The target is a cupin domain-containing protein.

Target sequence: MGYRIVDPDDVEVPEGRPCEYRSLTDAGDLDNMAVNLFRADPGEQVPLAYHYHETQEEAFFVLSGTLSVETPERTYEVPEGHLFTVDPESPQRAHNPEDADERVELLAVGAPPAPDDAVAYDPEDD

Starting nanobody, its residues numbered sequentially along the chain: QVQLQESGGGLVQAGGSLRLSCAASGTTLNRVLAGWYRQAPGKEREFVATIVGRRNTDYADSVKGRFTISRDNAKNTVYLQMNSLKPEDTAVYYCAVFYLGDSDPKYWGQGTQVTVSS

The structures and binding effects described here are plausible, but all of them are computed and none has been measured.

The first round makes two swaps in the starting nanobody, which serves as the first parent sequence: Arg55 to Val in CDR2 and Leu100 to Tyr in CDR3. Arg55 only grazes the target's Asp122, while Leu100 lies against the target's Leu48, Val119 and Ala120.

The double variant scores far below the parent sequence, which therefore stays in place. The model no longer settles on a trustworthy placement for either residue. Tyrosine is bulkier and more polar than leucine, which may suit this nonpolar patch poorly, but the two swaps cannot be separated here.

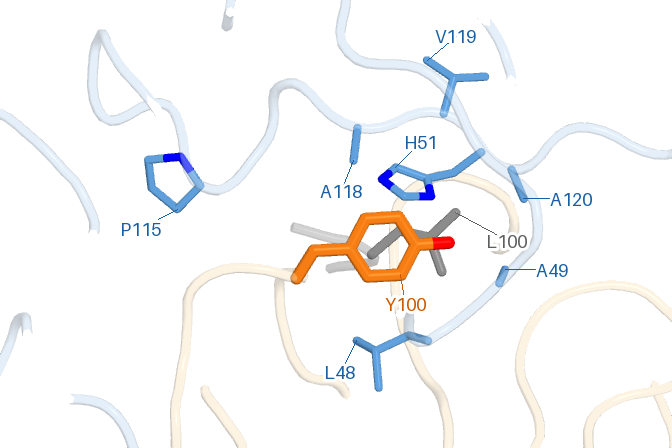
Leu100 to Tyr near target residues Leu48, Val119 and Ala120, with the old side chain in gray, the new one in orange and the target's residues in blue. These views use one predicted model apiece and draw its polar contacts as dashes; only those that persist from model to model count as bonds in the text.

Next come Asn30 to Asp in CDR1 and Ser103 to Asn in CDR3. Asn30 rests on the target's Val119 and shares a backbone-to-backbone hydrogen bond with Ala120. Ser103 sits against the target's Arg17 and Tyr21, with a hydrogen bond to Tyr21.

Together the swaps are predicted to be beneficial, and both are carried forward. Asp30 keeps the backbone bond but loses its packing on Val119. Asn103 now hydrogen-bonds to the target's Tyr21, Ser23 and Asn36 and rests on Thr25, while the binder's Asp102 gains a salt bridge with the target's Arg17. A likely reason is that asparagine, larger than serine and still polar, reaches more of the target's polar groups; the share owed to Asp30 is unknown.

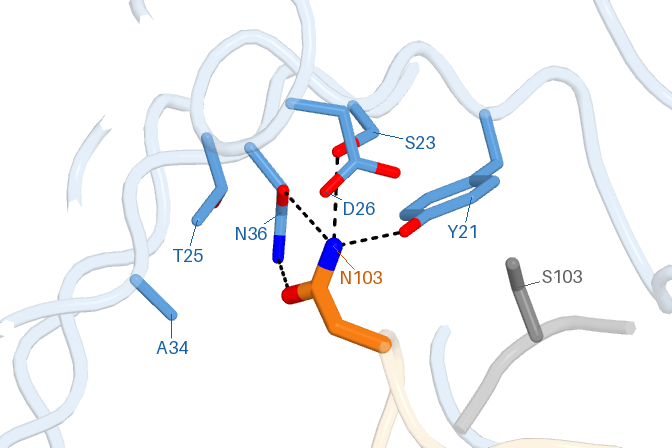
Ser103 to Asn beside target residues Tyr21, Ser23, Thr25 and Asn36, with the old binder laid onto the new pose.

The third round pairs two neighbors in CDR3: Tyr99 to Ser and Leu100 to Lys. In the parent sequence Tyr99 lies on the target's Asp116, and Leu100 covers Leu48, Ala118, Val119 and Ala120.

Computed binding goes down by a large margin, so neither swap is kept. Neither new residue has a placement the model trusts. Lysine brings a positive charge to a nonpolar patch, which probably costs binding, though the loss of the tyrosine ring may matter as well.

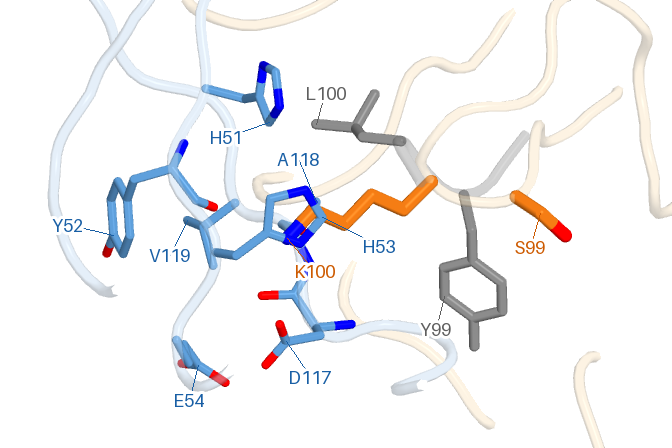
Tyr99 to Ser and Leu100 to Lys near target residues Glu54, Ala118 and Val119, with the variant laid onto the earlier design's pose.

Another CDR3 pair follows: Phe98 to Asn and Leu100 to Gln. Phe98 makes only slight contact with the target's Leu48, whereas Leu100 still covers the patch formed by Leu48, Ala118, Val119 and Ala120.

This pair, too, is predicted to be strongly deleterious, and the parent sequence is unchanged. Both positions lose a dependable pose. Glutamine is polar where leucine was greasy, a plausible source of the loss, but the swap at position 98 came with it.

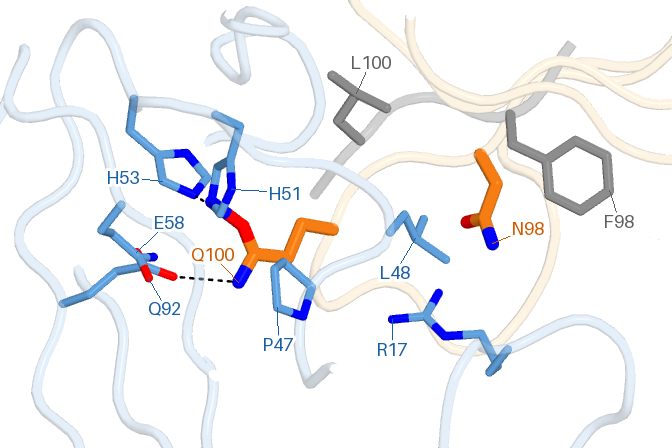
Phe98 to Asn and Leu100 to Gln near target residues Arg17, Leu48 and Glu58.

Now Leu100 to Lys is tried alone, with Tyr99 left in place. The leucine's contacts are as before: the target's Leu48, Ala118, Val119 and Ala120.

The single swap scores far below the parent sequence and is dropped. Lys100 has no reliable modelled position. Because nothing else changes, this round ties a large predicted loss to lysine at position 100, most likely because a charged side chain is poorly matched to nonpolar neighbors.

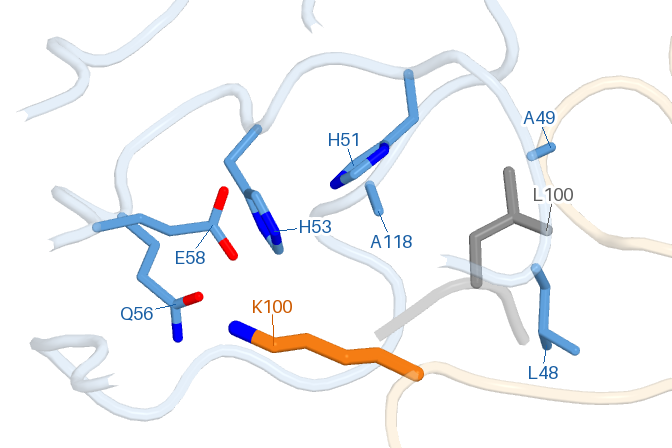
Leu100 to Lys near target residues Leu48, Ala49 and Ala118, with the variant laid onto the earlier design's pose.

The following round replaces Phe98 with Arg, again in CDR3. The phenylalanine has little to do at the interface beyond a faint touch on the target's Leu48.

Computed binding goes up, and Arg98 joins the parent sequence. The new side chain packs against Leu48. Around it, Tyr99 regains contact with the target's Pro115, and Asp102 moves out of its unfavorable closeness to the target's Glu58, although it also gives up its backbone hydrogen bond to Tyr21 and its packing on Phe38. Arginine's long side chain probably covers Leu48 better than phenylalanine does here.

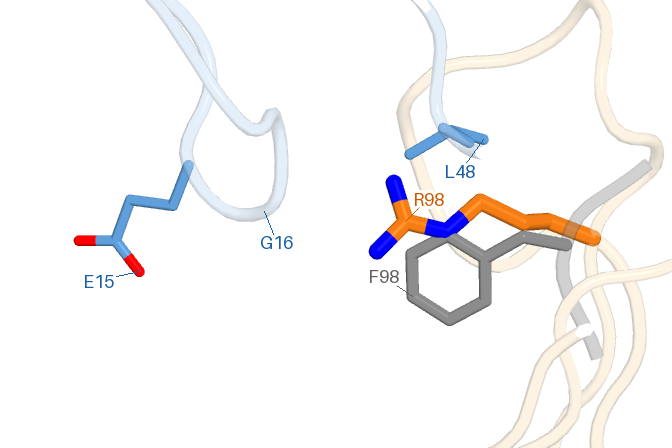
Phe98 to Arg beside target residues Glu15, Gly16 and Leu48.

Two swaps are then made in separate loops: Asp30 back to Asn in CDR1, and Leu100 to Arg in CDR3. Asp30 rests on the target's Val119 and keeps its backbone bond to Ala120; Leu100 retains its four nonpolar neighbors.

The result scores far below the parent sequence, so Asp30 and Leu100 both remain. No dependable pose emerges for either replacement. Arginine, like lysine, would set a positive charge against the nonpolar patch, which may explain the drop; what the return to asparagine contributes cannot be read from this pair.

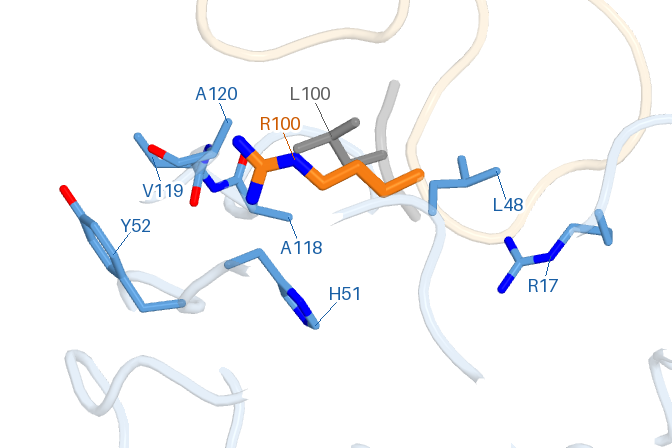
Leu100 to Arg near target residues Leu48, Ala118, Val119 and Ala120, with the variant laid onto the earlier design's pose.

Tyr99 to Thr is the next swap, made by itself. The CDR3 tyrosine lies across the target's Pro115 and Asp116.

It is predicted to be strongly deleterious, and Tyr99 stays. The model finds no convincing placement for Thr99. Threonine is much smaller and has no aromatic ring, so it probably cannot replace the surface that tyrosine offers to Pro115.

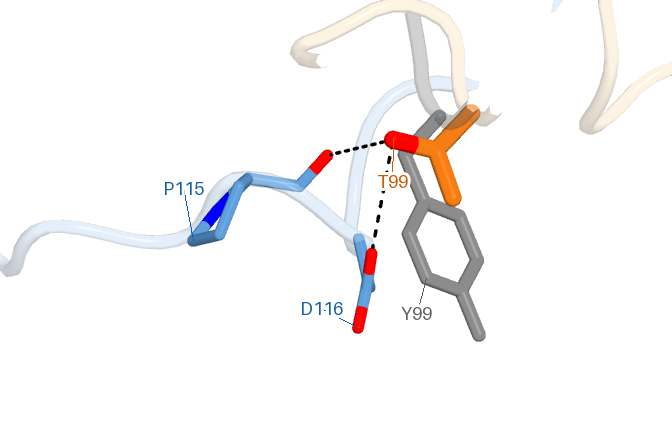
Tyr99 to Thr beside target residues Pro115 and Asp116.

The same position is then changed from Tyr99 to Glu, once more as a single swap. The contacts at stake are again the target's Pro115 and Asp116.

Computed binding goes down sharply, leaving the parent sequence as it was. Glu99 has no trusted pose either. Besides losing the ring, glutamate carries a negative charge toward a surface that includes Asp116, so repulsion may add to the cost.

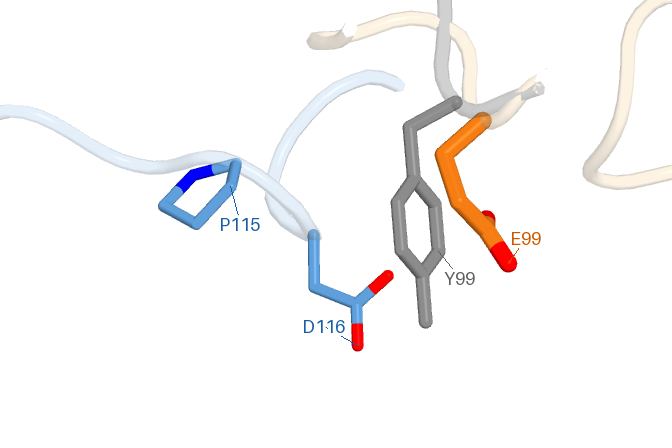
Tyr99 to Glu beside target residues Pro115 and Asp116.

This round combines Leu100 to Ile with Asp104 to Thr, both in CDR3. Leu100 packs on the target's Leu48, Ala118, Val119 and Ala120, while Asp104 has no steady contact with the target.

The pair is predicted to be neutral, scoring level with the parent sequence, and is not carried forward. Ile100 keeps all four of leucine's contacts, and Thr104 gains packing on Pro115. Elsewhere Asn103 loses its packing on Tyr21, and Asp102 again comes near Glu58, a like charge. Isoleucine is as nonpolar as leucine and similar in size, which fits the small effect.

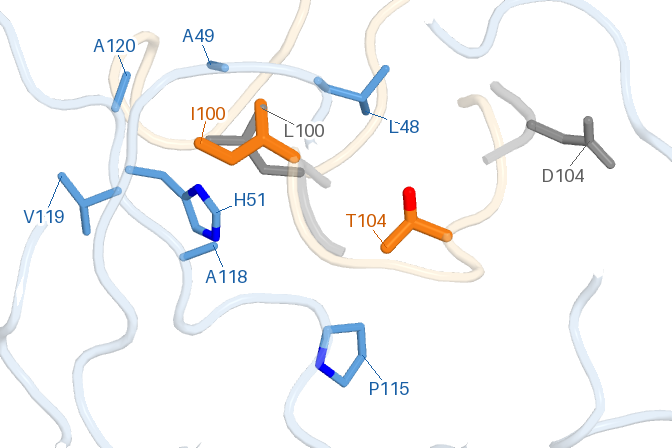
Leu100 to Ile and Asp104 to Thr near target residues Leu48, Pro115, Ala118, Val119 and Ala120.

Arg98 to Asn tests position 98 alone. The arginine packs on the target's Leu48.

The variant scores below the parent sequence, a plain loss though not among the largest, and Arg98 is retained. Asn98 scarcely reaches Leu48. Its shorter side chain probably leaves that leucine less covered.

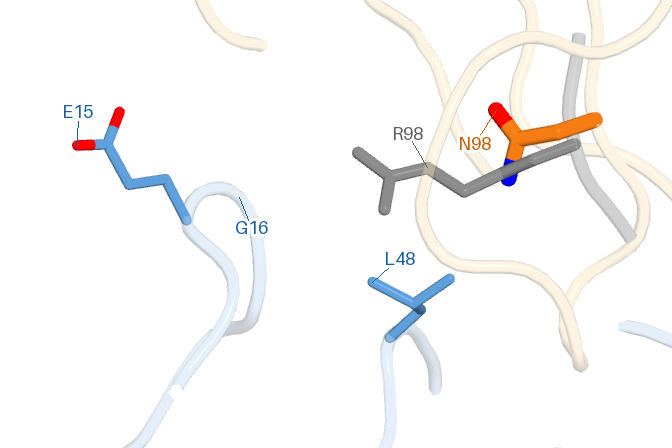
Arg98 to Asn beside target residues Glu15, Gly16 and Leu48.

In CDR1, Arg31 to Asn is tried next. This arginine forms a salt bridge with the target's Glu54, uses its side chain to hydrogen-bond to the backbone of Asp116, and packs on Val119.

The swap is predicted to be deleterious by a wide margin, so Arg31 stays. Asn31 cannot be placed with confidence. Asparagine is polar but uncharged, so it cannot form the salt bridge with Glu54, a likely reason for the loss.

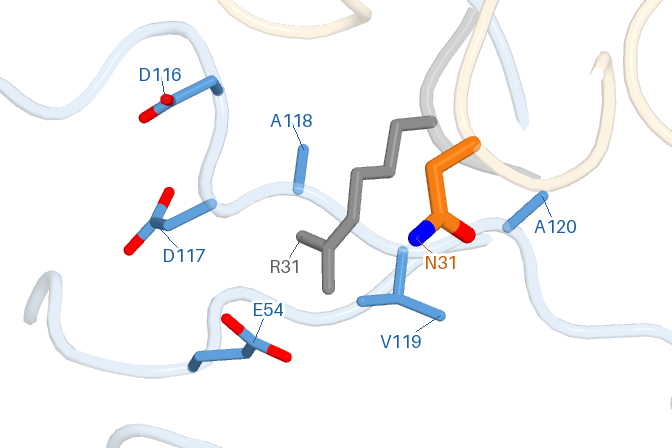
Arg31 to Asn near target residues Glu54, Asp116 and Val119.

Two neighboring CDR3 positions change together: Asn103 to Asp and Asp104 to Gly. Asn103 packs on the target's Tyr21, and Asp104 still has no lasting contact.

Computed binding goes up, and both swaps enter the parent sequence. Asp103 hydrogen-bonds to the target's Tyr21, Ser23 and Thr25, despite sitting near the like charge of Asp26. Gly104 just touches Pro115, while the neighboring Gly101 gains a backbone-to-backbone hydrogen bond with Pro115. The added polar contacts may account for the gain, but the two swaps are not separated.

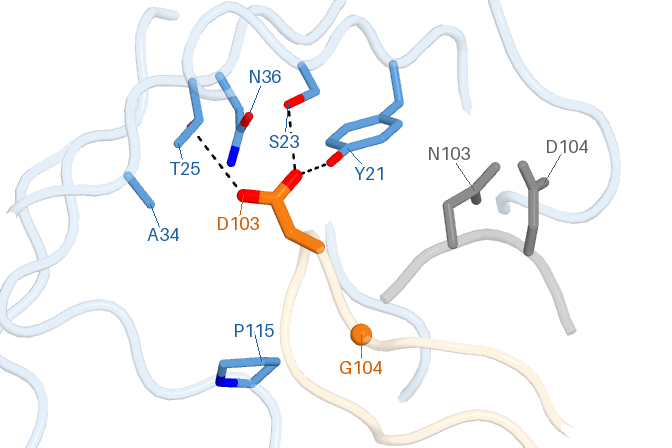
Asn103 to Asp and Asp104 to Gly near target residues Tyr21, Ser23, Thr25 and Pro115, with the old binder laid onto the new pose.

Attention shifts to CDR2, with Gly53 to Tyr. The glycine makes only fleeting contact with the target's Ala120.

Despite what follows at the interface, the variant scores far below the parent sequence and is set aside. Tyr53 packs on the target's Ala49, Tyr50, Ala120, Tyr121 and Asp122, and its side chain hydrogen-bonds to the backbone of Tyr50 and Tyr121. Asp102 loses its packing on Phe38, but the contacts as a whole do not explain so large a drop.

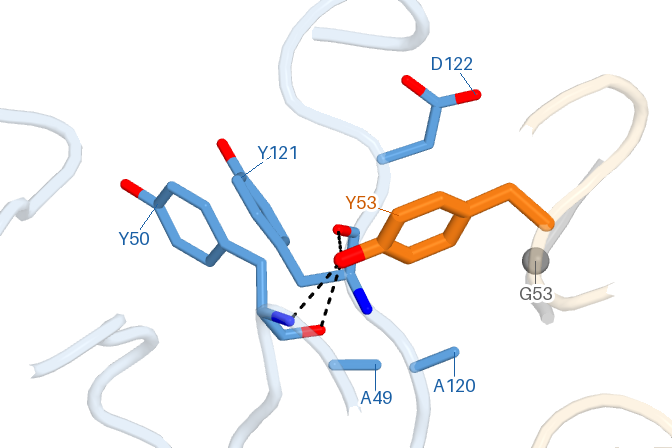
Gly53 to Tyr among target residues Ala49, Tyr50, Ala120, Tyr121 and Asp122.

Arg31 to Gln returns to CDR1 with a longer side chain than asparagine. At stake are the same salt bridge with Glu54, the hydrogen bond to the backbone of Asp116 and the packing on Val119.

Again the predicted loss is large, and Arg31 remains. Gln31 has no dependable pose. Since glutamine is longer than asparagine but equally uncharged, the missing positive charge is the likelier problem.

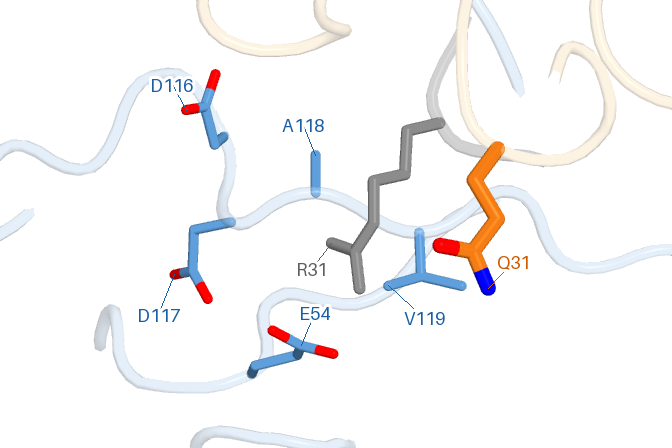
Arg31 to Gln near target residues Glu54, Asp116 and Val119.

Arg31 to Gly is now paired with Gly104 to Arg in CDR3. Arg31 has the contacts just described, and Gly104 only brushes the target's Pro115.

The pair is predicted to be strongly deleterious, and neither swap is adopted. Both new residues lack a trustworthy placement. Glycine has no side chain with which to replace arginine's charge, a probable cause, though the effect of Arg104 remains unknown.

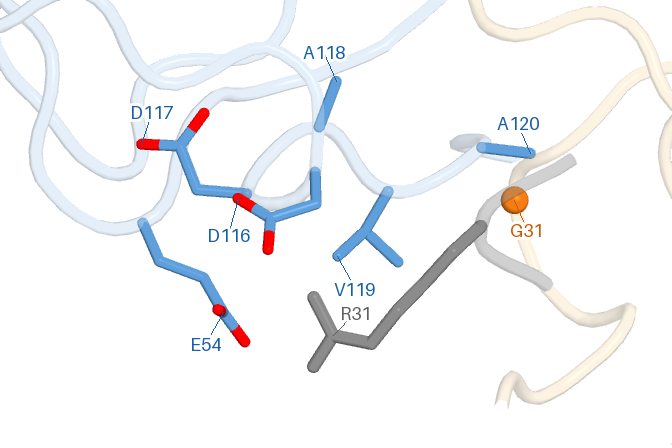
Arg31 to Gly near target residues Glu54, Asp116 and Val119, with the variant laid onto the earlier design's pose.

Two CDR3 glycines change next: Gly101 to Leu and Gly104 to Lys. Gly101 contributes the backbone-to-backbone hydrogen bond with the target's Pro115; Gly104 makes slight contact with the same proline.

Computed binding goes down by a large amount, and both glycines stay. Neither replacement is placed reliably. A bulkier residue at 101 may disturb the backbone bond, but the lysine at 104 could equally be involved.

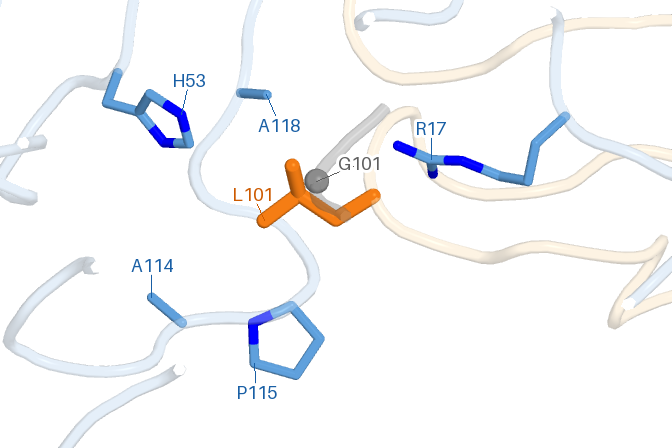
Gly101 to Leu near target residues Arg17, His53 and Pro115.

Arg55 to Ser in CDR2 is combined with Leu100 to Met in CDR3. Arg55 now forms salt bridges with the target's Asp122 and Glu124, and Leu100 holds its usual place on Leu48, Ala118, Val119 and Ala120.

The double variant scores far below the parent sequence, which is kept. Met100 retains all of leucine's contacts, whereas Ser55 makes no steady contact. Arg98 also loses Leu48, and Asp102 loses both its salt bridge with Arg17 and its packing on Phe38. The loss of positive charge at 55 is a likely contributor, but methionine cannot be cleared.

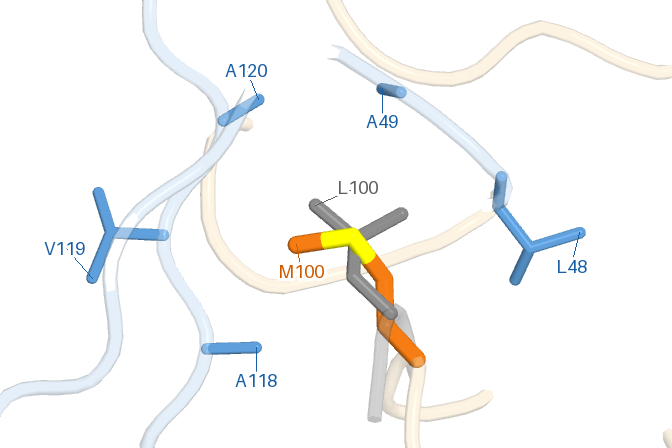
Leu100 to Met near target residues Leu48, Ala118, Val119 and Ala120.

The overall best design is therefore the parent sequence as it stood after Asp103 and Gly104 were adopted. It differs from the starting nanobody by Asn30 to Asp, Phe98 to Arg, Ser103 to Asp and Asp104 to Gly, and scores far above it. Its modelled interface carries moderate confidence.

Final sequence: QVQLQESGGGLVQAGGSLRLSCAASGTTLDRVLAGWYRQAPGKEREFVATIVGRRNTDYADSVKGRFTISRDNAKNTVYLQMNSLKPEDTAVYYCAVRYLGDDGPKYWGQGTQVTVSS

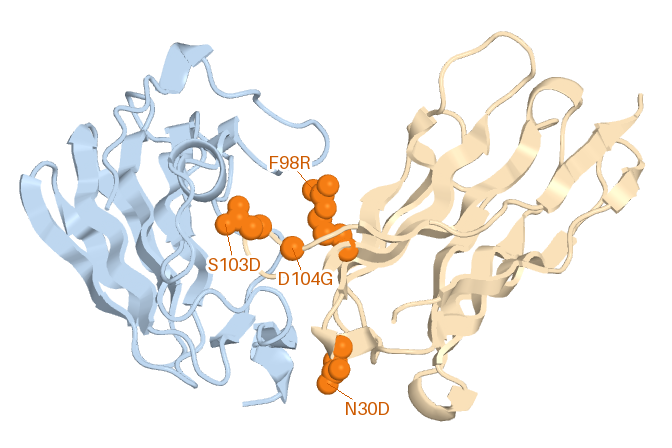
The whole final complex, with the target in pale blue, the binder in pale orange and the side chains that differ from the start as orange spheres.

What this target appears to want is a nonpolar center flanked by well-placed charge. At position 100 the predictions favor leucine, with isoleucine apparently tolerated, against the target's Leu48, Ala118, Val119 and Ala120. Lysine fails there on its own; tyrosine, glutamine, arginine and methionine fail only alongside other swaps, so their separate costs are less certain.

Position 31 calls for arginine, facing Glu54 and Asp116: asparagine and glutamine each bring a large predicted loss alone. Position 99 calls for tyrosine on Pro115 and Asp116, since neither small threonine nor acidic glutamate replaces it. At 98, arginine is favored over phenylalanine and asparagine, consistent with its better cover of Leu48.

Other lessons are more tentative. Arginine at 55 suits the acidic Asp122 and Glu124, but both of its replacements were tested in pairs. A polar residue at 103 suits Tyr21, Ser23 and Thr25, with asparagine and then aspartate each arriving in a favorable pair. Aspartate at 30 and glycine at 104 also came in such pairs, so their own value is unresolved, as is the need for glycine at 101. Glycine at 53 is better left alone: tyrosine there adds contacts yet is predicted to bind far worse, a reminder that more contact does not guarantee a better design.